# Fitting a Minibinder to a LamG Domain

A lone tryptophan, set in a strand among loops, was the most distinctive residue of the binding site on the target, a LamG domain-containing protein. The binder was a helical miniprotein of 81 residues. No binder was made or tested, and all structures and outcomes were computed.

Target sequence: MQEMLLGGLDVNYMIARLQKYGPITKGPALVVGSETTTGKGSLDFPNNANAFIKIGDGLPVPTRIGNTTNFYLDTYVKLRSTGAQMLLGNLKNSDGTGSYWVTLNNTFQVASQISIDGYDTTGVVQRFRFGTGALPINTWLHLRLERVGTQLKFFINGAQVGATQTMTKGFGGSAANQLYVGKSSDNAFLLNGLIDDFYFEVG

Starting binder: AIRTLFRMAGLSPDTKPDDISEEDLEQMFLALMGIDTIDPEDRPDFEEFVDLVRRNGPNDDDPFFDLRDRHAAERERRARR

Folding the sequences together gives this model.
Amino acid sequence: MQEMLLGGLDVNYMIARLQKYGPITKGPALVVGSETTTGKGSLDFPNNANAFIKIGDGLPVPTRIGNTTNFYLDTYVKLRSTGAQMLLGNLKNSDGTGSYWVTLNNTFQVASQISIDGYDTTGVVQRFRFGTGALPINTWLHLRLERVGTQLKFFINGAQVGATQTMTKGFGGSAANQLYVGKSSDNAFLLNGLIDDFYFEVG
Amino acid sequence: AIRTLFRMAGLSPDTKPDDISEEDLEQMFLALMGIDTIDPEDRPDFEEFVDLVRRNGPNDDDPFFDLRDRHAAERERRARR
């Protein structure tokens, strides 16, 4: 029996890997995707505020990216639109510290294929941008954003995009963060596409 | 939502409405609606978005969500024609 026939199982495995960061909530509009590039199953985020994965319950979680913390974000995506879409993050209007967010096709300040922004421990926003223009739509892409030591890199389909950037500060702020996959915490930047084999590791 | 759009644009919630550039307003509109471009058929809704930002500021998401819902419905109707 192929793993695709067990797509919900593969999605549950991916979600189970995230449970180490806290309880997982799936939004009611999040459904199993109609295709999978890895054979493990995919999730469909159809440009709807009720389609999301929430990681955590507001208690301090080990998803804080500190000054020396390595992190790895790795997933396949098949986007339906080129608008700014939040892949992962906790961006809140009232919390200017400790939040970070990863945006696909961010057009603010400088257009980029992927960005990571956040407030450092002094409340100053740090912003990192990779690539030019928008990501291709209606095709599977393997995206990887990682920091090892102070070196932040972005890859599409295994090839580095943009120069390595030096990221010497982490993100500070409140310890009680919930991360969302597929939207900002206040229902903007809705993801429109499929996610397959989502991997996020901090530390 | 609308405070998040301000923050993404690098704007404080206290930014005077007339100080927000049209480029920022366009990018906020695109991000809120989940669309790639402002086509001629989108122009009336964009103008309503700008009016909402300028009159209500970033503190009440409800009229912006109402606009988003109406815009999505109109786009669906246009696609059926």

Binder helix 1 lay against the target's Trp101 and its hydrophobic neighbours Leu91, Phe108 and Phe189. Helix 2 also met both phenylalanines, while a binder loop reached target Thr82. Each set of edits was made to the best binder so far, called the working design.

## Helices 1 and 2 at the hydrophobic patch

The design changing methionine 8 to glutamate and alanine 9 to aspartate was a weaker predicted hit than the starting binder. In helix 1, Met8 had packed against target Leu91, Trp101, Thr103, Phe108 and Phe189, and Ala9 against Phe108. No reliable pose emerged, plausibly because burying carboxylates on a greasy surface strips away their water without compensation.

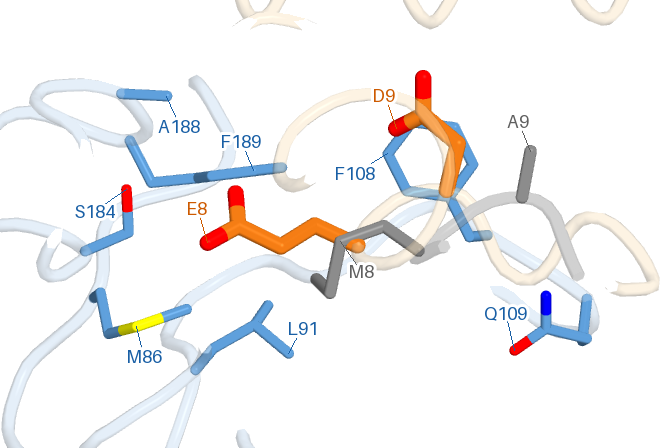
Methionine 8 to glutamate and alanine 9 to aspartate, overlaid on the earlier pose, with old side chains gray, new ones orange and target residues, including Phe108 and Phe189, blue. The close-ups each come from a single predicted structure, whose polar contacts are dashed; the text counts only contacts that most of the models share.

Introduced together, glutamine 27 to glutamate and methionine 33 to proline were a predicted setback for binding. In helix 2, Gln27 had hydrogen-bonded to target Thr107 and touched Phe108, while Met33 only grazed target Asn47. The binder's placement became uncertain. Either the new charge or proline's tendency to break helices could have been responsible.

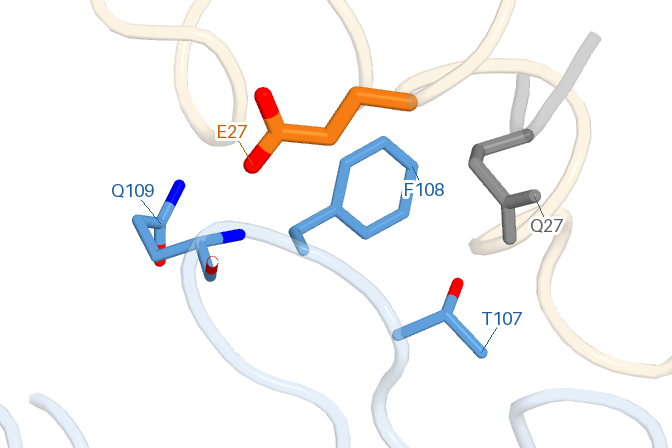
Glutamine 27 to glutamate, overlaid on the earlier pose beside target Thr107 and Phe108.

Relative to the working design, threonine 4 to histidine made the modelled interaction weaker. Thr4, in helix 1, had fitted against target Leu91, Asp186 and Phe189, hydrogen-bonding to the aspartate. The design found no dependable pose, perhaps because the ring was too large for that space.

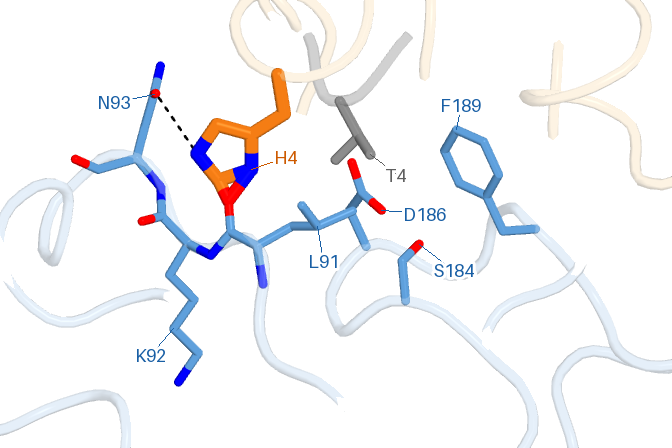
Threonine 4 to histidine among target Leu91, Asp186 and Phe189.

Leucine 5 to isoleucine with methionine 8 to aspartate conferred diminished predicted binding. Leu5 had shared target Phe189 with Met8, and the edited binder could not be placed reliably. A charge on the hydrophobic patch was the likelier cause, although the isoleucine was never examined alone.

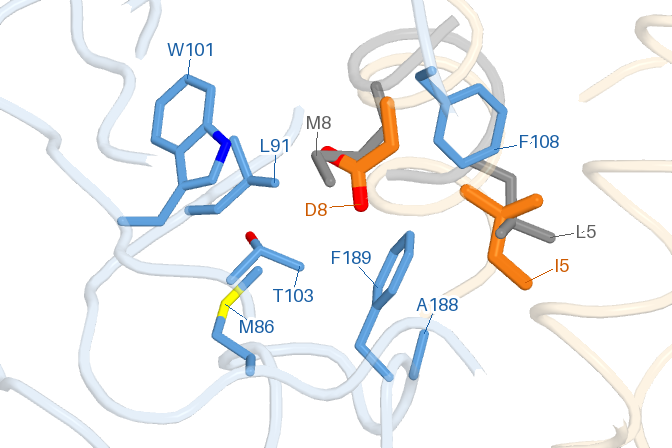
Leucine 5 to isoleucine and methionine 8 to aspartate, overlaid on the earlier pose near target Trp101 and Phe189.

The design changing only methionine 8 to histidine was a weaker predicted hit. It too lacked a convincing pose. Since histidine is mostly uncharged, the result suggested that the patch needed methionine's flexible, nonpolar chain, and that merely avoiding charge was insufficient.

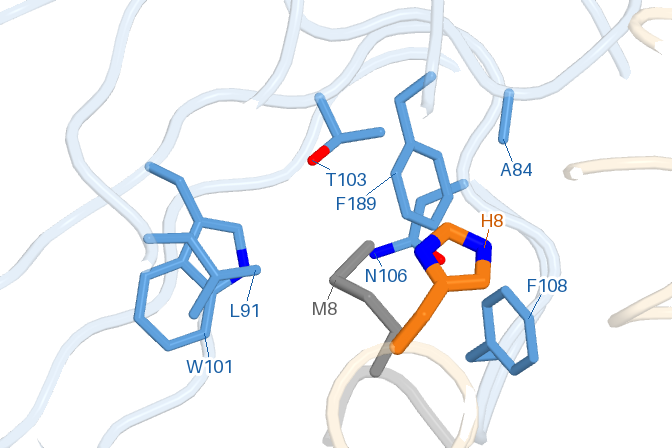
Methionine 8 to histidine, overlaid on the earlier pose near target Leu91, Trp101 and Phe108.

Leucine 5 to alanine with arginine 7 to lysine was a setback for computed binding. Arg7, in helix 1, had hydrogen-bonded to target Tyr119 and the backbone of Lys92 and Asn93. No clear binding mode remained. Lysine may have failed to sustain that network, or alanine to reach target Phe189.

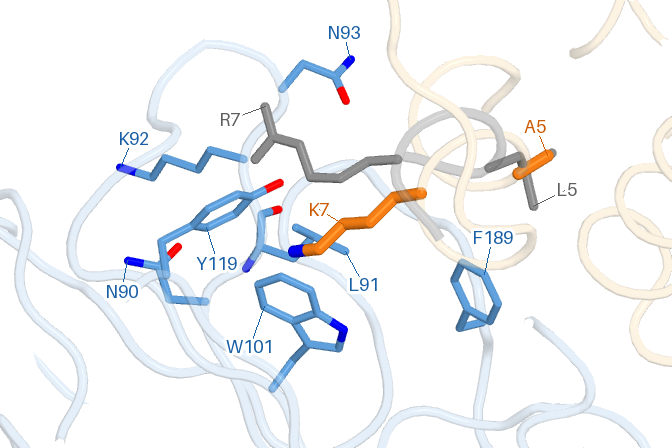
Leucine 5 to alanine and arginine 7 to lysine, overlaid on the earlier pose near target Asn93, Tyr119 and Phe189.

## The start of helix 1 and the loop after helix 2

Arginine 3 to lysine with threonine 4 to serine made the predicted interaction stronger. Lys3 rested against target Asn93, which Arg3 had only brushed. Ser4 gave up threonine's packing on target Asp186 and Phe189, but kept the Leu91 contact and the Asp186 hydrogen bond, and added bonds from its backbone to Asn93 and Asp186. Losing a methyl group may have let the helix settle closer. Both edits were carried forward.

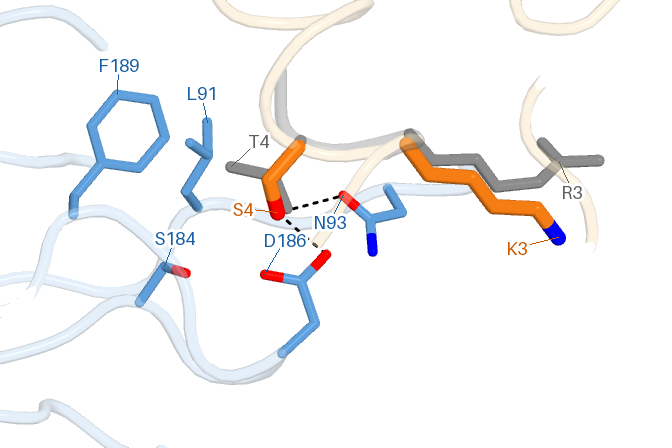
Arginine 3 to lysine and threonine 4 to serine beside target Leu91, Asn93 and Asp186.

Judged against this new working design, aspartate 36 to alanine conferred greatly diminished predicted binding. Asp36, in a binder loop, had lain against target Thr82. Without its carboxylate the pose became uncertain, suggesting that this modest contact served as a polar anchor.

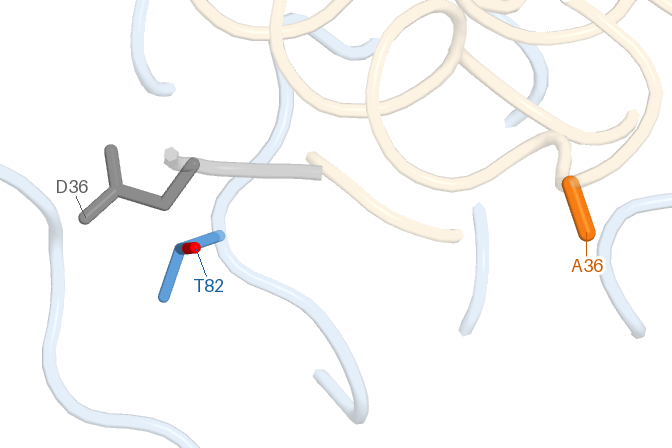
Aspartate 36 to alanine, overlaid on the earlier pose beside target Thr82.

The design returning lysine 3 to arginine was a comparable predicted hit. Packing on target Asn93 gave way to a glancing touch on Asp186. This indifference implied that Ser4 had supplied most of the earlier gain. The working design kept Lys3.

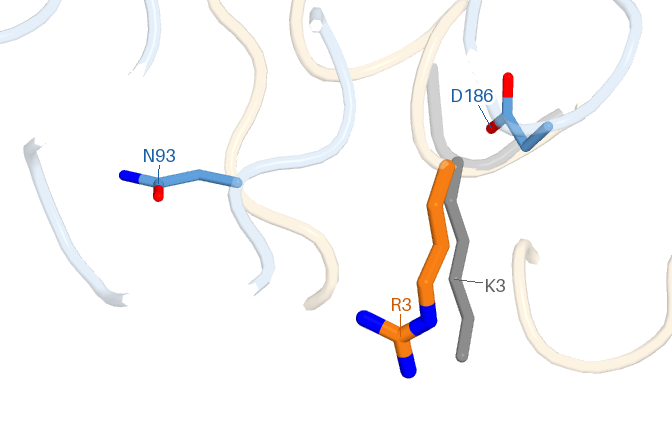
Lysine 3 to arginine near target Asn93 and Asp186.

Aspartate 36 to glycine was a large predicted setback. It removed the side chain that had met target Thr82 and left no trustworthy pose. Glycine may have loosened the loop, but alanine's similar result pointed to the missing aspartate.

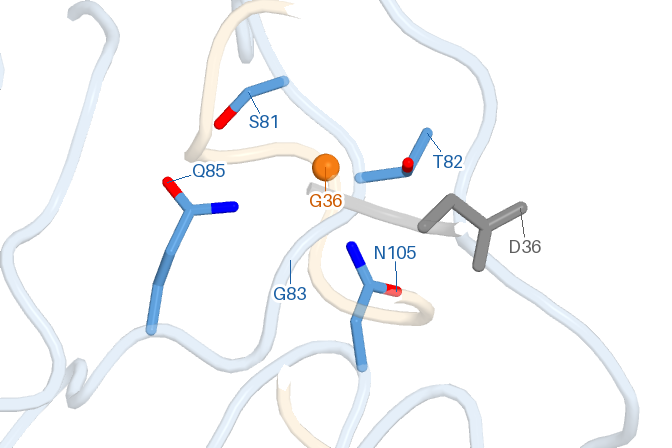
Aspartate 36 to glycine, overlaid on the earlier pose near target Ser81, Thr82 and Gly83.

## The borders of the hydrophobic patch

Relative to the working design, arginine 7 to isoleucine made the modelled interaction stronger. Arginine's hydrogen bonds to target Lys92, Asn93 and Tyr119 disappeared. Ile7 packed against target Leu91 and Trp101, its backbone bonded to target Arg127, and binder Met8 regained contact with Leu91. Burying a compact nonpolar group apparently outweighed polar bonds that had to compete with water. The edit was kept.

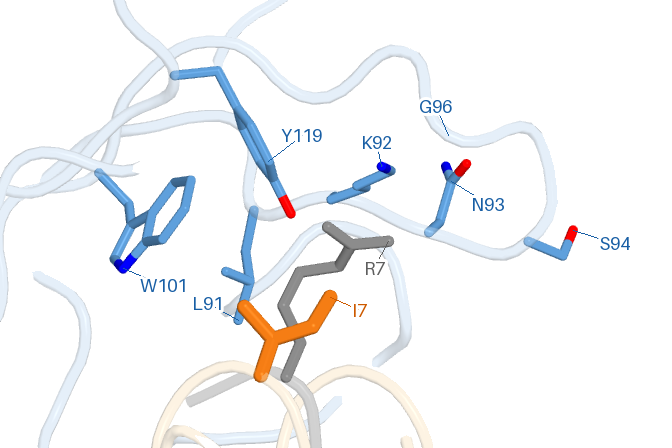
Arginine 7 to isoleucine among target Leu91, Asn93, Trp101 and Tyr119.

Proline 13 to tyrosine with glutamine 27 to leucine conferred improved predicted binding. Pro13, in a loop, had made no lasting contact, whereas Tyr13 lay against target Ser94 and hydrogen-bonded to its backbone. Leu27 traded glutamine's hydrogen bond to target Thr107 for nonpolar packing on Thr107 and Phe108. Either edit could have helped, and both entered the working design.

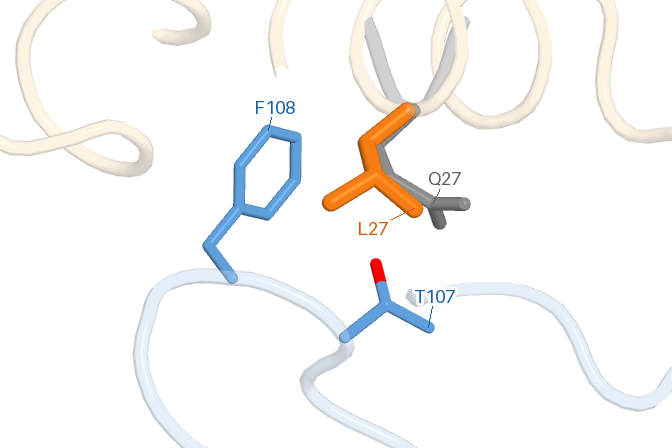
Glutamine 27 to leucine beside target Thr107 and Phe108.

## The middle of helix 1 and the Asp36 loop

The design changing isoleucine 7 to histidine and methionine 8 to histidine was a far weaker predicted hit. Both original side chains had covered target Leu91 and Trp101. With polar rings in their place no firm pose emerged, consistent with the loss of a hydrophobic core.

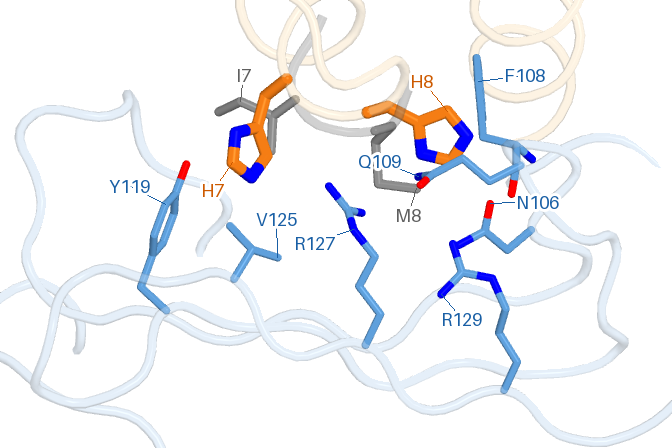
Isoleucine 7 to histidine and methionine 8 to histidine, overlaid on the earlier pose near target Phe108, Tyr119 and Arg127.

Introduced alone, isoleucine 7 to histidine was a setback for predicted binding. His7 still met target Leu91 and Trp101 and also reached Tyr119, but lost the backbone bond to Arg127. Binder Asp36 lost its bond to the backbone of target Gly83 as well. The site seemed to accommodate a ring while preferring an aliphatic chain.

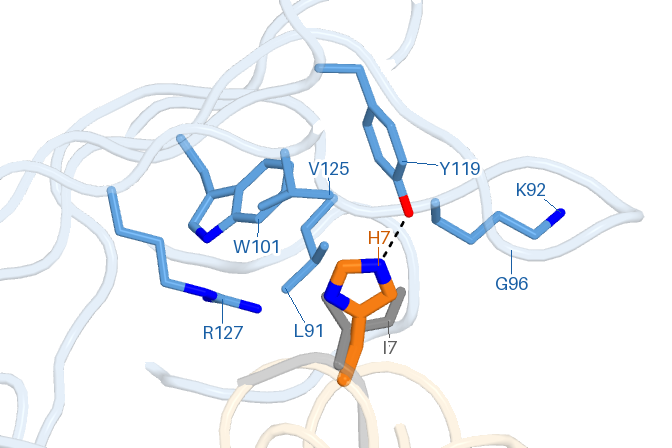
Isoleucine 7 to histidine among target Leu91, Trp101, Tyr119 and Arg127.

Isoleucine 7 to histidine with aspartate 36 to histidine made the computed interaction much weaker. In the working design, Asp36 hydrogen-bonded to target Ser81 and Thr82 and to the backbone of Thr82 and Gly83, where hydroxyls and amides suit a carboxylate. The edited binder had no settled placement. Because His7 alone had cost less, replacing Asp36 probably added to the damage.

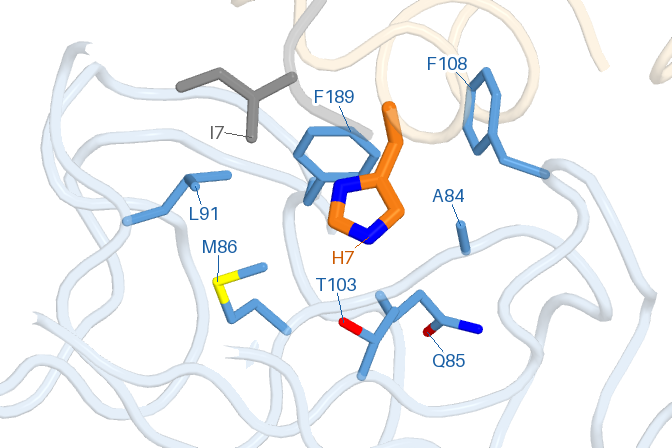
Isoleucine 7 to histidine, overlaid on the earlier pose near target Leu91, Phe108 and Phe189.

## The outer contacts and the core

Tyrosine 13 to proline with histidine 71 to asparagine conferred sharply diminished predicted binding. The contacts with target Ser94 vanished, while position 71, in helix 4, had no persistent target contact before or after. Elsewhere in that helix, Phe65 left target Asn187, and Asp61 no longer sat near the like-charged target Asp186. Losing Tyr13 was the simplest explanation, but an indirect effect of Asn71 remained possible.

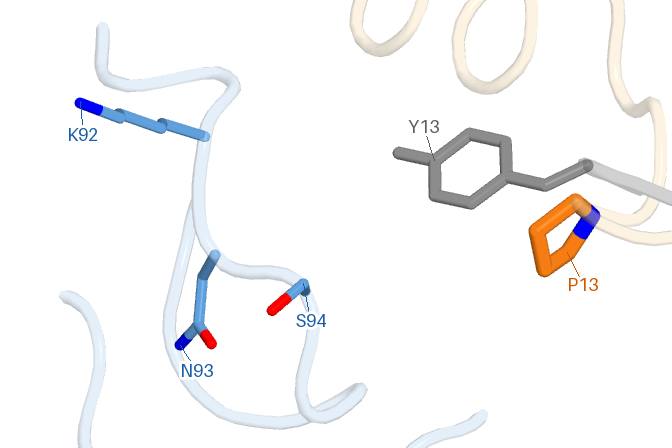
Tyrosine 13 to proline beside target Lys92, Asn93 and Ser94.

The design changing methionine 8 to histidine and aspartate 36 to histidine was a far weaker predicted hit. It replaced both the nonpolar chain on target Trp101 and the carboxylate at target Thr82, and could not be positioned with confidence. Both losses probably mattered, as single edits at each position had been costly.

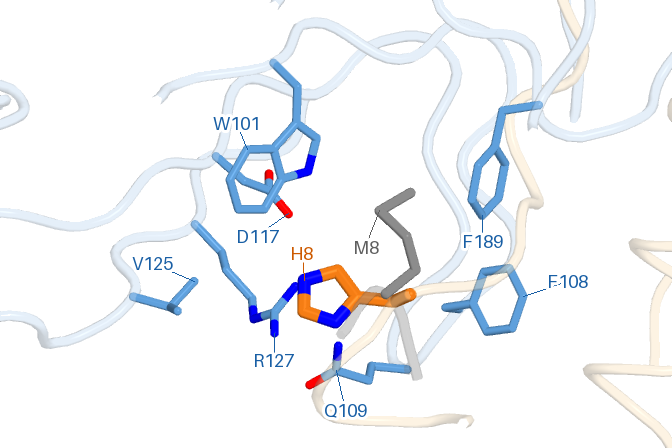
Methionine 8 to histidine, overlaid on the earlier pose near target Trp101, Phe108 and Phe189.

Lysine 3 to glutamate with leucine 27 to isoleucine was a large setback for modelled binding. The contacts did not explain it: Glu3 gained a hydrogen bond to target Asn93, and Ile27 still touched target Thr107 and Phe108. Repulsion between Glu3 and target Asp186, or the poorer fit of a beta-branched residue in helix 2, may have contributed.

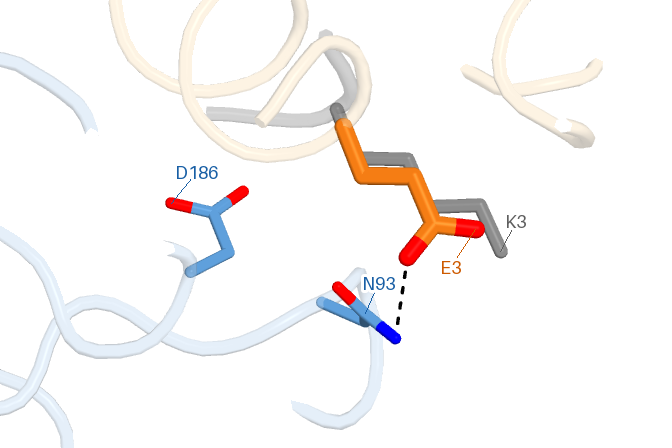
Lysine 3 to glutamate near target Asn93 and Asp186.

## The whole interface

The best design combined arginine 3 to lysine, threonine 4 to serine, arginine 7 to isoleucine, proline 13 to tyrosine and glutamine 27 to leucine. It was predicted to bind far better than the starting binder, through a confidently modelled interface.

Final binder: AIKSLFIMAGLSYDTKPDDISEEDLELMFLALMGIDTIDPEDRPDFEEFVDLVRRNGPNDDDPFFDLRDRHAAERERRARR

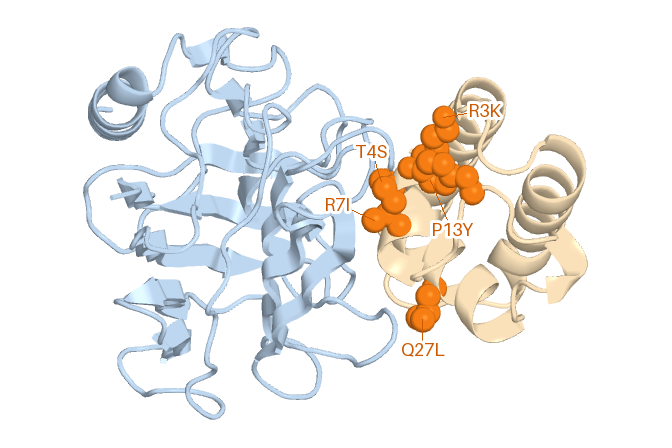
The final complex, with the target pale blue, the binder pale orange and side chains that differ from the start as orange spheres.

The predictions favored a nonpolar centre, with flexible Met8 and aliphatic Ile7 covering the patch around target Trp101. Binder Leu5 and Ala31 extended that cover to target Phe189, and binder Ala9, Leu27 and Met28 to target Phe108. At the edges, they favored a small hydroxyl side chain at position 4 facing target Asp186, and an aspartate at 36 facing target Ser81 to Gly83. Binder Tyr13 probably added a useful hold on target Ser94, although neither it nor Leu27 was assessed alone. Position 3 accepted either lysine or arginine.

The predictions argued against acidic residues or histidine at position 8, histidine at 4 or 7, and removal of the carboxylate at 36. On the less certain evidence of paired edits, they also discouraged an acid at position 3 and a proline within helix 2.